Q: What chemical problem does this site pose for a binder?

A: The target is a DUF3168 domain-containing protein from Jeotgalibacillus. The site spans strands and loops rich in aromatic rings, with acidic and other polar groups among them. A binder has to cover the rings while leaving buried polar atoms with hydrogen-bond partners. All structures and outcomes here are computed, not measured.

Q: The target sequence is: MSVTGVIQNALAPVTVPTALHFYSGSATTYVIYFEVVDRPNIHTDNKLQNTLSNVQVSVYSKSNYNALVSQVKELMAEAEFLFTGGIPGYETDTGYYYYHLTYNYSMKLSD

The starting binder, a nanobody, is: QVQLVESGGGPVEAGGSLRLSCAASGRTSDIDLMAWFRQAPGKEREFLSVLRWKNGYTSIADSVKGRFTMSRDPAKITVYLQMNGLKPEDTAVYYCAARDIYRSRPGVGEELFDDWGQGTQVTVSS

Folding the sequences together gives this model.
């Protein structure tokens, strides 16, 4: 299963639209997710390695999104994503709040 | 601010191909999306394609799907538009645009992009 498939499954309880890469619908509250691939993977050992993925989950809303952000954080933690940072903000021209959440994820390889 | 410079336009015969380039400079670490638009004389600017900068995933407008493809070179901080099967109705000024991670609108309309290039003219003769 791909890391974005894992995110899709983890976010299944979210009732607002969730979209991979782009959202072009009409909702004023939505979530976008994608894998970040502009960093090379680090190889330290060839034996029992996990595959490390860097992912972003971005929450957008024209209204208070605190509960949604908390729900996303809880769901991602339950799916074993390791939180690495977040950038909250508000765009006055559009009236949108945003929260860009970033995570690392290790796909476990059985020995 | 991101500065964008398009190149690769020019005259081409119908059925021909061109590859446009758009090099980005300045505060490029904050780029979220890059896009191509075009504007024919007397018409509104038309969305063509958009690219998620952090992973290279693209979406292409239905009107040019199958003929145009968008790509990136992350080392050169450059996006490309490969245009095949060109028709006279593709004659337009082609613009590159960028949106940073601090903008929070849905969709891919021109109003969603902060930085624009000066454009490059493509002229397709019959």
């Amino acid at each position: 299963m791909s890391v974005t498939g894992v995110i899709q499954n983890a976010l299944a309880p979210v009732t607002v639209p969730t979209a991979l890469h782009f959202y072009s619908g009409s909702a004023t509250t939505y979530v976008i997710y994608f894998e970040v691939v502009d960093r090379p993977n680090i190889h330290t050992d060839n034996k029992l390695q996990n595959t490390l993925s860097n992912v972003q989950v971005s929450v957008y809303s024209k209204s208070n999104y605190n509960a949604l952000v908390s729900q996303v954080k809880e769901l991602m933690a339950e799916a074993e994503f390791l939180f690495t940072g977040g950038i909250p903000g508000y765009e006055t021209d559009t009236g949108y709040y945003y929260y860009h959440l970033t995570y690392n994820y290790s796909m476990k390889l059985s020995d | 601010q991101v500065q964008l410079v398009e190149s690769g336009g020019g005259p081409v015969e119908a059925g021909g191909s061109l590859r446009l380039s758009c090099a980005a400079s300045g505060r490029t670490s904050d780029i979220d999306l890059m896009a191509w638009f075009r504007q024919a004389p007397g018409k509104e600017r038309e969305f063509l394609s958009v690219l998620r900068w952090k992973n290279g995933y693209t979406s292409i407008a239905d009107s040019v799907k199958g003929r145009f493809t968008m790509s990136r070179d992350p080392a050169k901080i450059t996006v490309y538009l490969q245009m095949n099967g060109l028709k006279p109705e593709d004659t337009a000024v082609y613009y590159c645009a960028a949106r940073d991670i601090y903008r929070s609108r849905p969709g891919v309309g021109e109003e969603l992009f902060d930085d624009w290039g000066q454009g490059t003219q493509v002229t397709v003769s019959s």

With residues numbered sequentially along each chain, rather than by an antibody scheme, how do the two meet?

A: The binder's CDR1 and CDR2 gather around target F22, and CDR2 extends to the stretch from F34 to V37. CDR3 lies across several target tyrosines and reaches the acidic E91 and D93. Each design is made from, and compared with, the best so far, called the template.

Q: Binder Y57, in CDR2, rests against target H21 and F22. What does Y57S do?

A: Predicted binding is about the same, and the template stays. Serine loses F22 but still touches H21 and hydrogen-bonds to it, so the new bond may offset the lost ring contact.

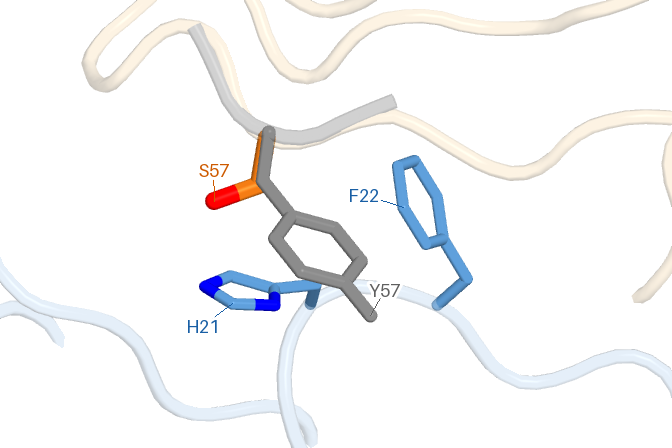
Y57S beside target H21 and F22, with the old side chain gray, the new one orange and target residues blue. These views use one predicted model apiece and draw its polar contacts as dashes; the text follows the consensus of the predictions, so the two can differ.

Q: Binder K54, also in CDR2, lies against target F34 and V36, hydrogen-bonds to Q56 and pairs its backbone with that of V37. What about K54V?

A: This design is predicted to bind far worse, and no reliable pose emerges. Valine branches right beside the backbone, which may disturb the pairing with V37, and it may be too short to cover the surface that lysine does.

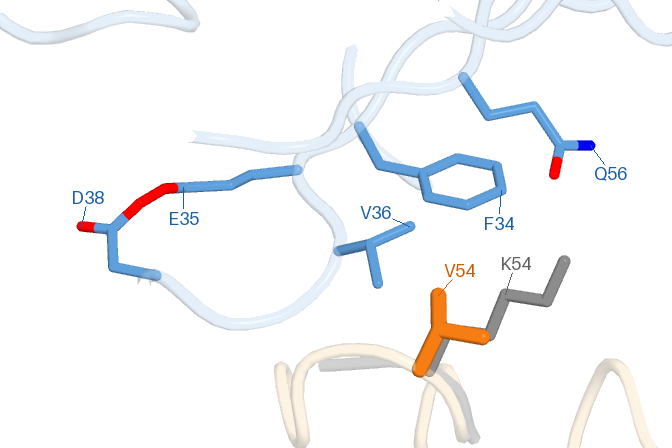
K54V with target F34, E35, V36, D38 and Q56.

Q: Binder L51 in CDR2 only grazes target F22, while P106 in CDR3 nestles among Y23, Y30 and Y96. How does L51Y/P106Y fare?

A: Predicted binding is much weaker, with no dependable placement of the binder. Replacing the compact, rigid proline could loosen CDR3 and crowd the target's tyrosines, but either mutation could be responsible.

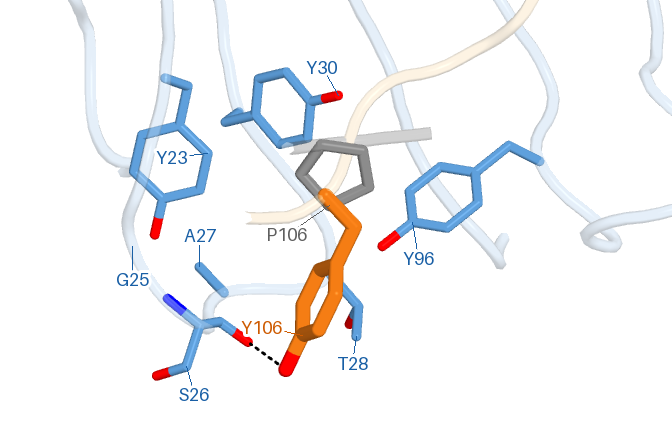
P106Y with target Y23, G25, S26, A27, T28, Y30 and Y96.

Q: Binder R52 in CDR2 hydrogen-bonds to the backbone of target H21 and lies against F22 and F34. What happens with R52Q?

A: It is predicted to bind much worse, and the complex becomes uncertain. Arginine's long chain and flat guanidinium can lie along rings while donating a hydrogen bond. The shorter glutamine probably cannot do both here.

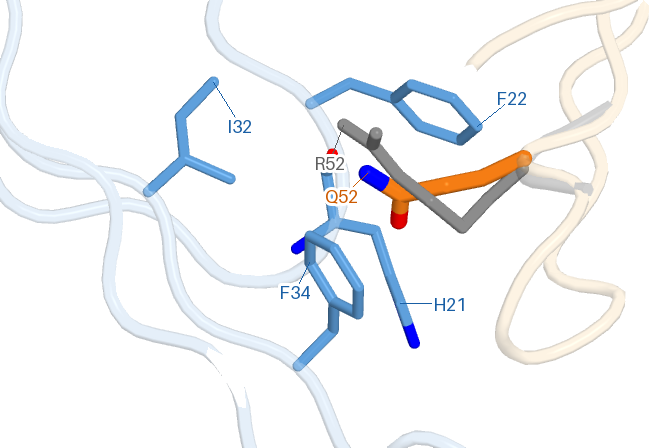
R52Q, laid onto the template's pose, with target H21, F22, I32 and F34.

Q: Back at binder Y57, next to target H21 and F22, what does Y57F change?

A: Predicted binding is essentially unchanged, so tyrosine stays. Phenylalanine touches both of the same residues, suggesting that the hydroxyl adds little. Given the serine result, even the ring seems replaceable.

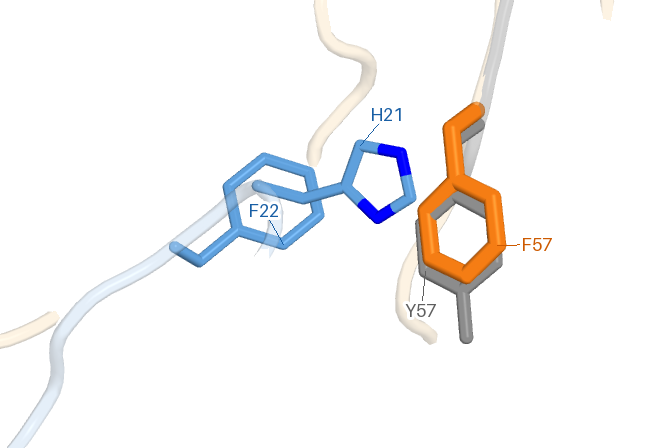
Y57F with target H21 and F22.

Q: Binder N55 in CDR2 hydrogen-bonds to target H21 and to the backbone of E35. What about N55R?

A: Predicted binding is far weaker, and the binder finds no convincing position. Asparagine's short amide can both donate and accept hydrogen bonds. Arginine is much longer and its side chain only donates, so it probably cannot bridge these partners.

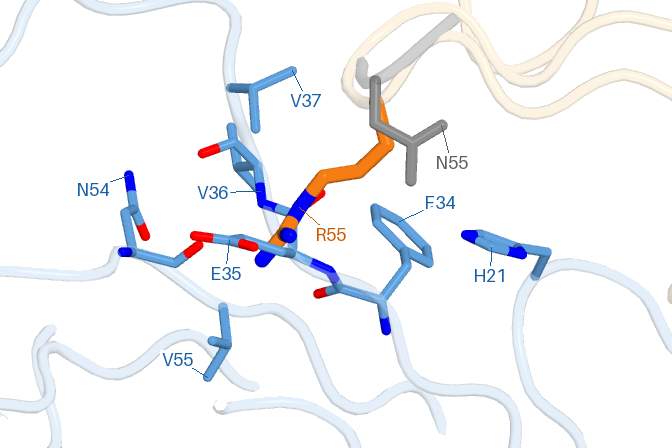
N55R, laid onto the template's pose, with target H21, F34, E35, V36, V37, N54 and V55.

Q: Binder K54 meets target F34, V36, V37 and Q56. How does K54Q compare?

A: It is predicted to bind better and becomes the template. Glutamine keeps the contacts with F34 and V36 and the backbone pairing with V37, though the hydrogen bond to Q56 goes. Like lysine and unlike valine, it is unbranched near the backbone, which may matter more than charge. The contacts do not explain its advantage over lysine.

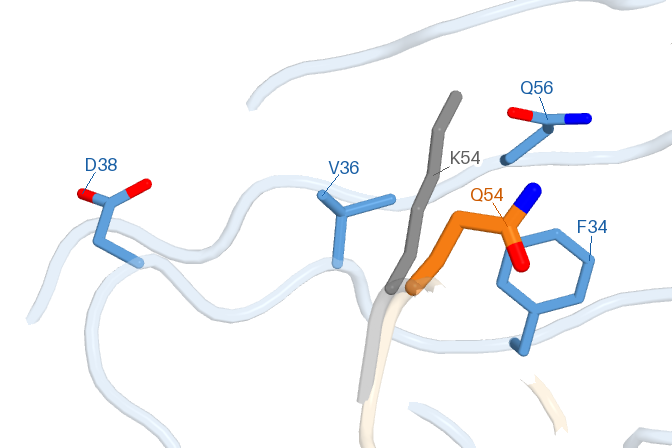
K54Q with target F34, V36, D38 and Q56.

Q: Binder V50 in CDR2 sits against target F22. What is the effect of V50D?

A: The design is predicted to bind far worse and has no trustworthy pose. Burying a carboxylate against a phenyl ring would strip away its water without supplying a polar partner, a likely cost that valine avoids.

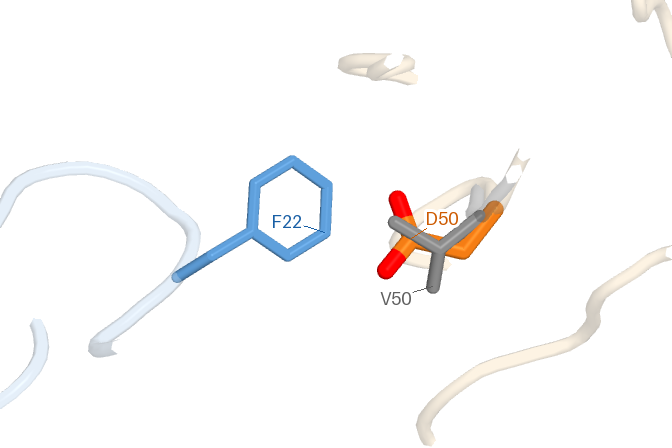
V50D, laid onto the template's pose, with target F22.

Q: Binder L33 in CDR1 touches target F22. In the current template, S104 in CDR3 contacts Y60 and Y96, and its backbone hydrogen-bonds to E91. What does L33I/S104A do?

A: Predicted binding is stronger, and both mutations join the template. I33 still touches F22. A104 keeps serine's contacts, adds Y98 and gains a backbone hydrogen bond to T94. A methyl group may suit these rings better than a hydroxyl does, but neither mutation is tried alone, so the credit cannot be assigned.

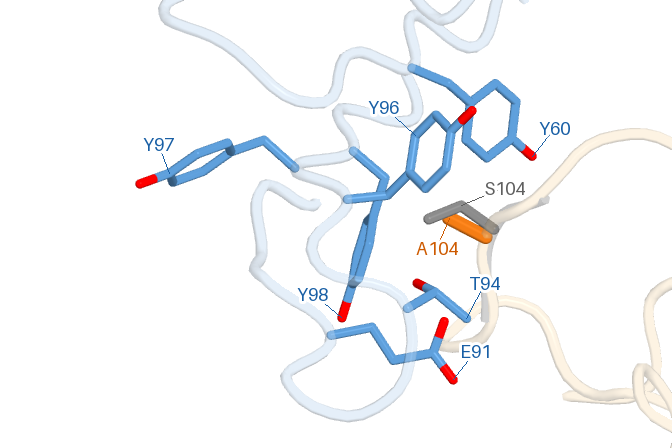
S104A with target Y60, E91, T94, Y96, Y97 and Y98.

Q: Binder R105 in CDR3 now leans on target T94 and Y96. What about R105A?

A: This design is predicted to bind better and takes over as the template. Alanine keeps T94, loses Y96 and gains a backbone hydrogen bond to Y30. The arginine makes no salt bridge to the target, and removing its bulk may let the loop settle closer.

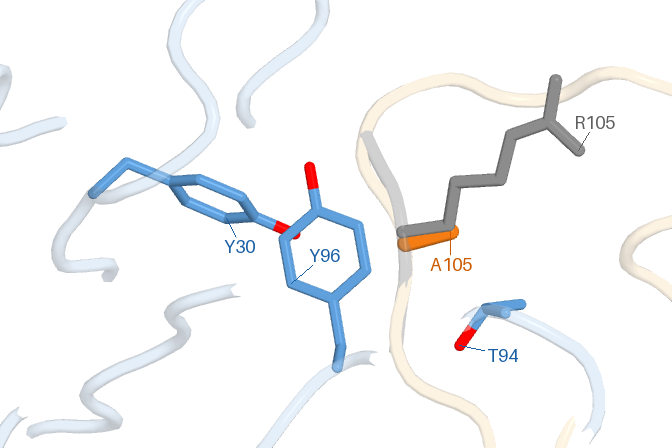
R105A with target Y30, T94 and Y96.

Q: Binder I101 in CDR3 hydrogen-bonds through its backbone to target H100. How does I101T fare?

A: Predicted binding is weaker, so isoleucine stays. The bond to H100 survives, leaving the loss unexplained by the contacts. The larger, nonpolar isoleucine may help support the loop's shape.

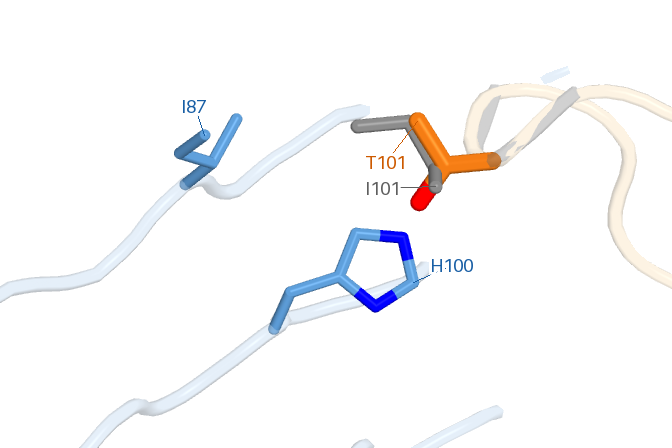
I101T with target I87 and H100.

Q: Binder G107 in CDR3 forms a backbone-to-backbone hydrogen bond with target Y23. What happens with G107A?

A: It is predicted to bind much worse, although the bond to Y23 persists. The contacts offer no explanation. Glycine can adopt backbone angles that strain other residues, and the loop may rely on that freedom.

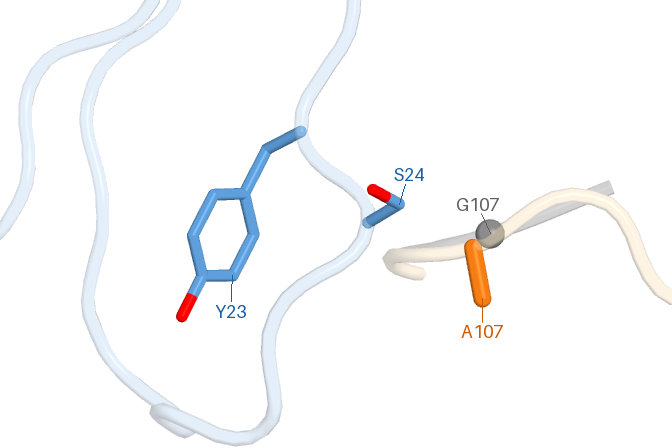
G107A with target Y23 and S24.

Q: And G107T, at that same glycine paired with target Y23?

A: Predicted binding is weaker, and glycine stays. Threonine keeps the backbone bond and adds contact with target F22. The loss is smaller than with alanine, so bulk alone is an unlikely cause. Perhaps both strain the backbone and the F22 contact partly compensates.

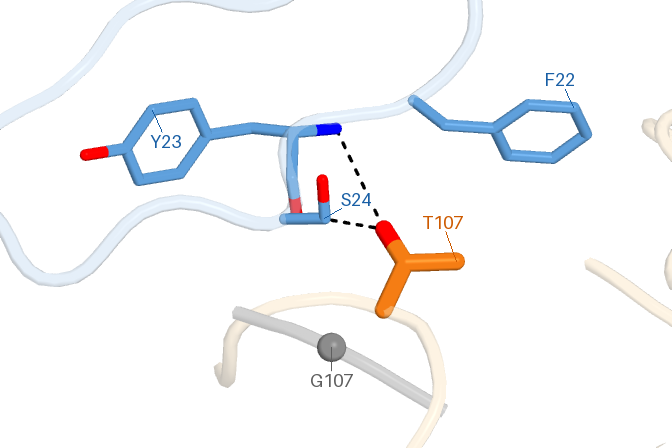
G107T with target F22, Y23 and S24.

Q: Returning to binder I101 and its backbone bond to target H100, what does I101S do?

A: The design is predicted to bind worse and is set aside. Again the bond remains. Serine and threonine are both smaller and more polar than isoleucine, which suggests a role for nonpolar bulk that the target contacts do not reveal.

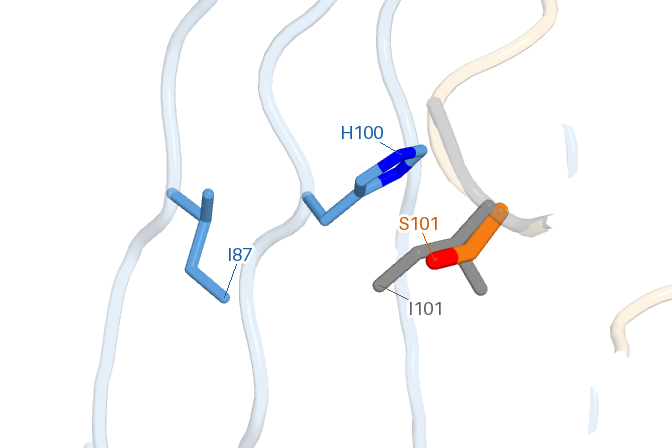
I101S with target I87 and H100.

Q: Binder N55 bonds to target H21 and the E35 backbone, while Y57 rests on H21 and F22. What about N55D/Y57W?

A: Predicted binding is much weaker, with no credible pose. Aspartate loses the amide's donor and brings negative charge near E35, while tryptophan may crowd H21 and F22. Earlier designs make position 55 the likelier cause, but the effects cannot be separated.

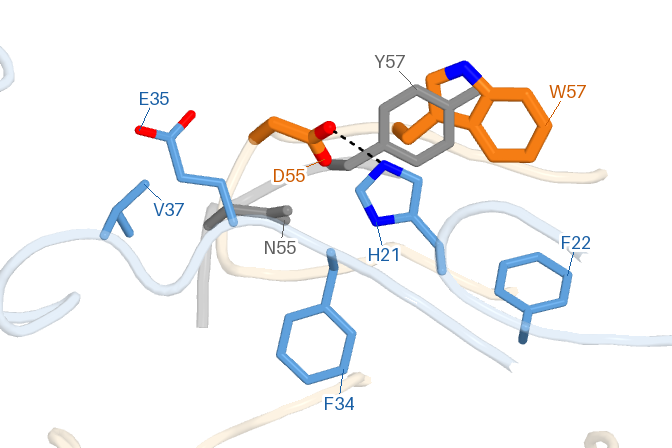
N55D/Y57W with target H21, F22, F34, E35 and V37.

Q: Binder L112 in CDR3 just brushes target T94. What does L112T do?

A: Predicted binding hardly changes, and the template is kept. Threonine makes no consistent contact with the target, and binder A105 also loses touch with T94. These peripheral contacts appear to contribute little.

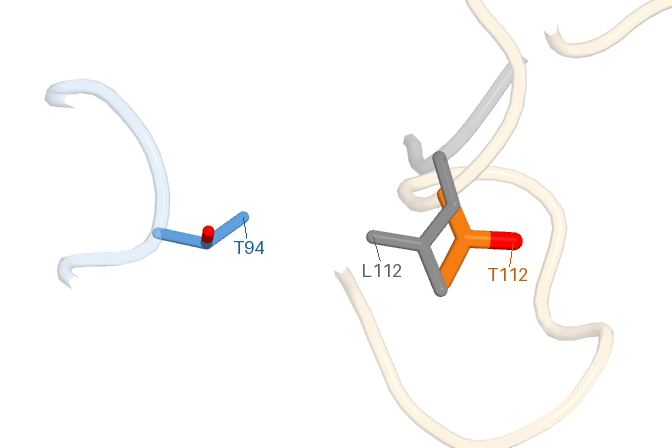
L112T with target T94.

Q: Which design is best overall?

A: The one carrying L33I/K54Q/S104A/R105A. It is predicted to bind far better than the start, and its interface is modelled with confidence.

Its sequence is: QVQLVESGGGPVEAGGSLRLSCAASGRTSDIDIMAWFRQAPGKEREFLSVLRWQNGYTSIADSVKGRFTMSRDPAKITVYLQMNGLKPEDTAVYYCAARDIYRAAPGVGEELFDDWGQGTQVTVSS

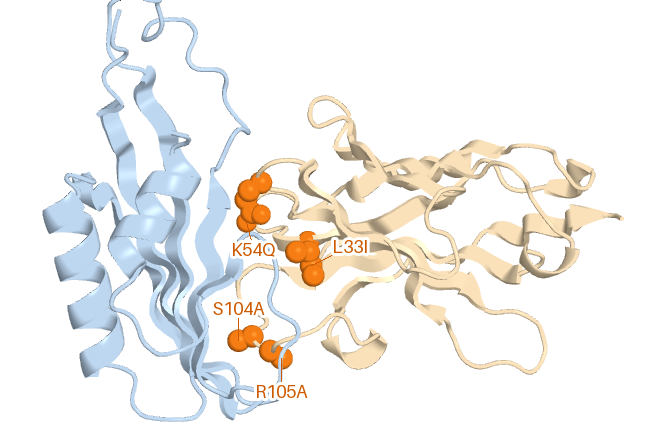
The whole final complex, with the target pale blue, the binder pale orange and side chains that differ from the start as orange spheres.

Q: What does this target want from a binder?

A: Around target F22, the predictions favor nonpolar side chains at binder positions 33 and 50, with arginine at 52 reaching F34 and the H21 backbone. They favor asparagine at 55, bridging H21 and E35, and glutamine at 54, lying along F34 and V36 while its backbone pairs with V37. Position 57 accepts tyrosine, phenylalanine or serine.

In CDR3, they favor small residues against the target's tyrosines: alanine at 105, glycine at 107 and, less certainly because they are changed only alongside other positions, alanine at 104 and proline at 106. Isoleucine is preferred at 101, and 112 tolerates threonine. Binder Y102 against target Y98, and R103 with its salt bridges to E91 and D93, are part of the interface but are never varied.

The predictions argue against an acid at 50, a shorter side chain at 52, branching near the backbone at 54, a long charged residue at 55, small polar residues at 101 and replacing the glycine at 107.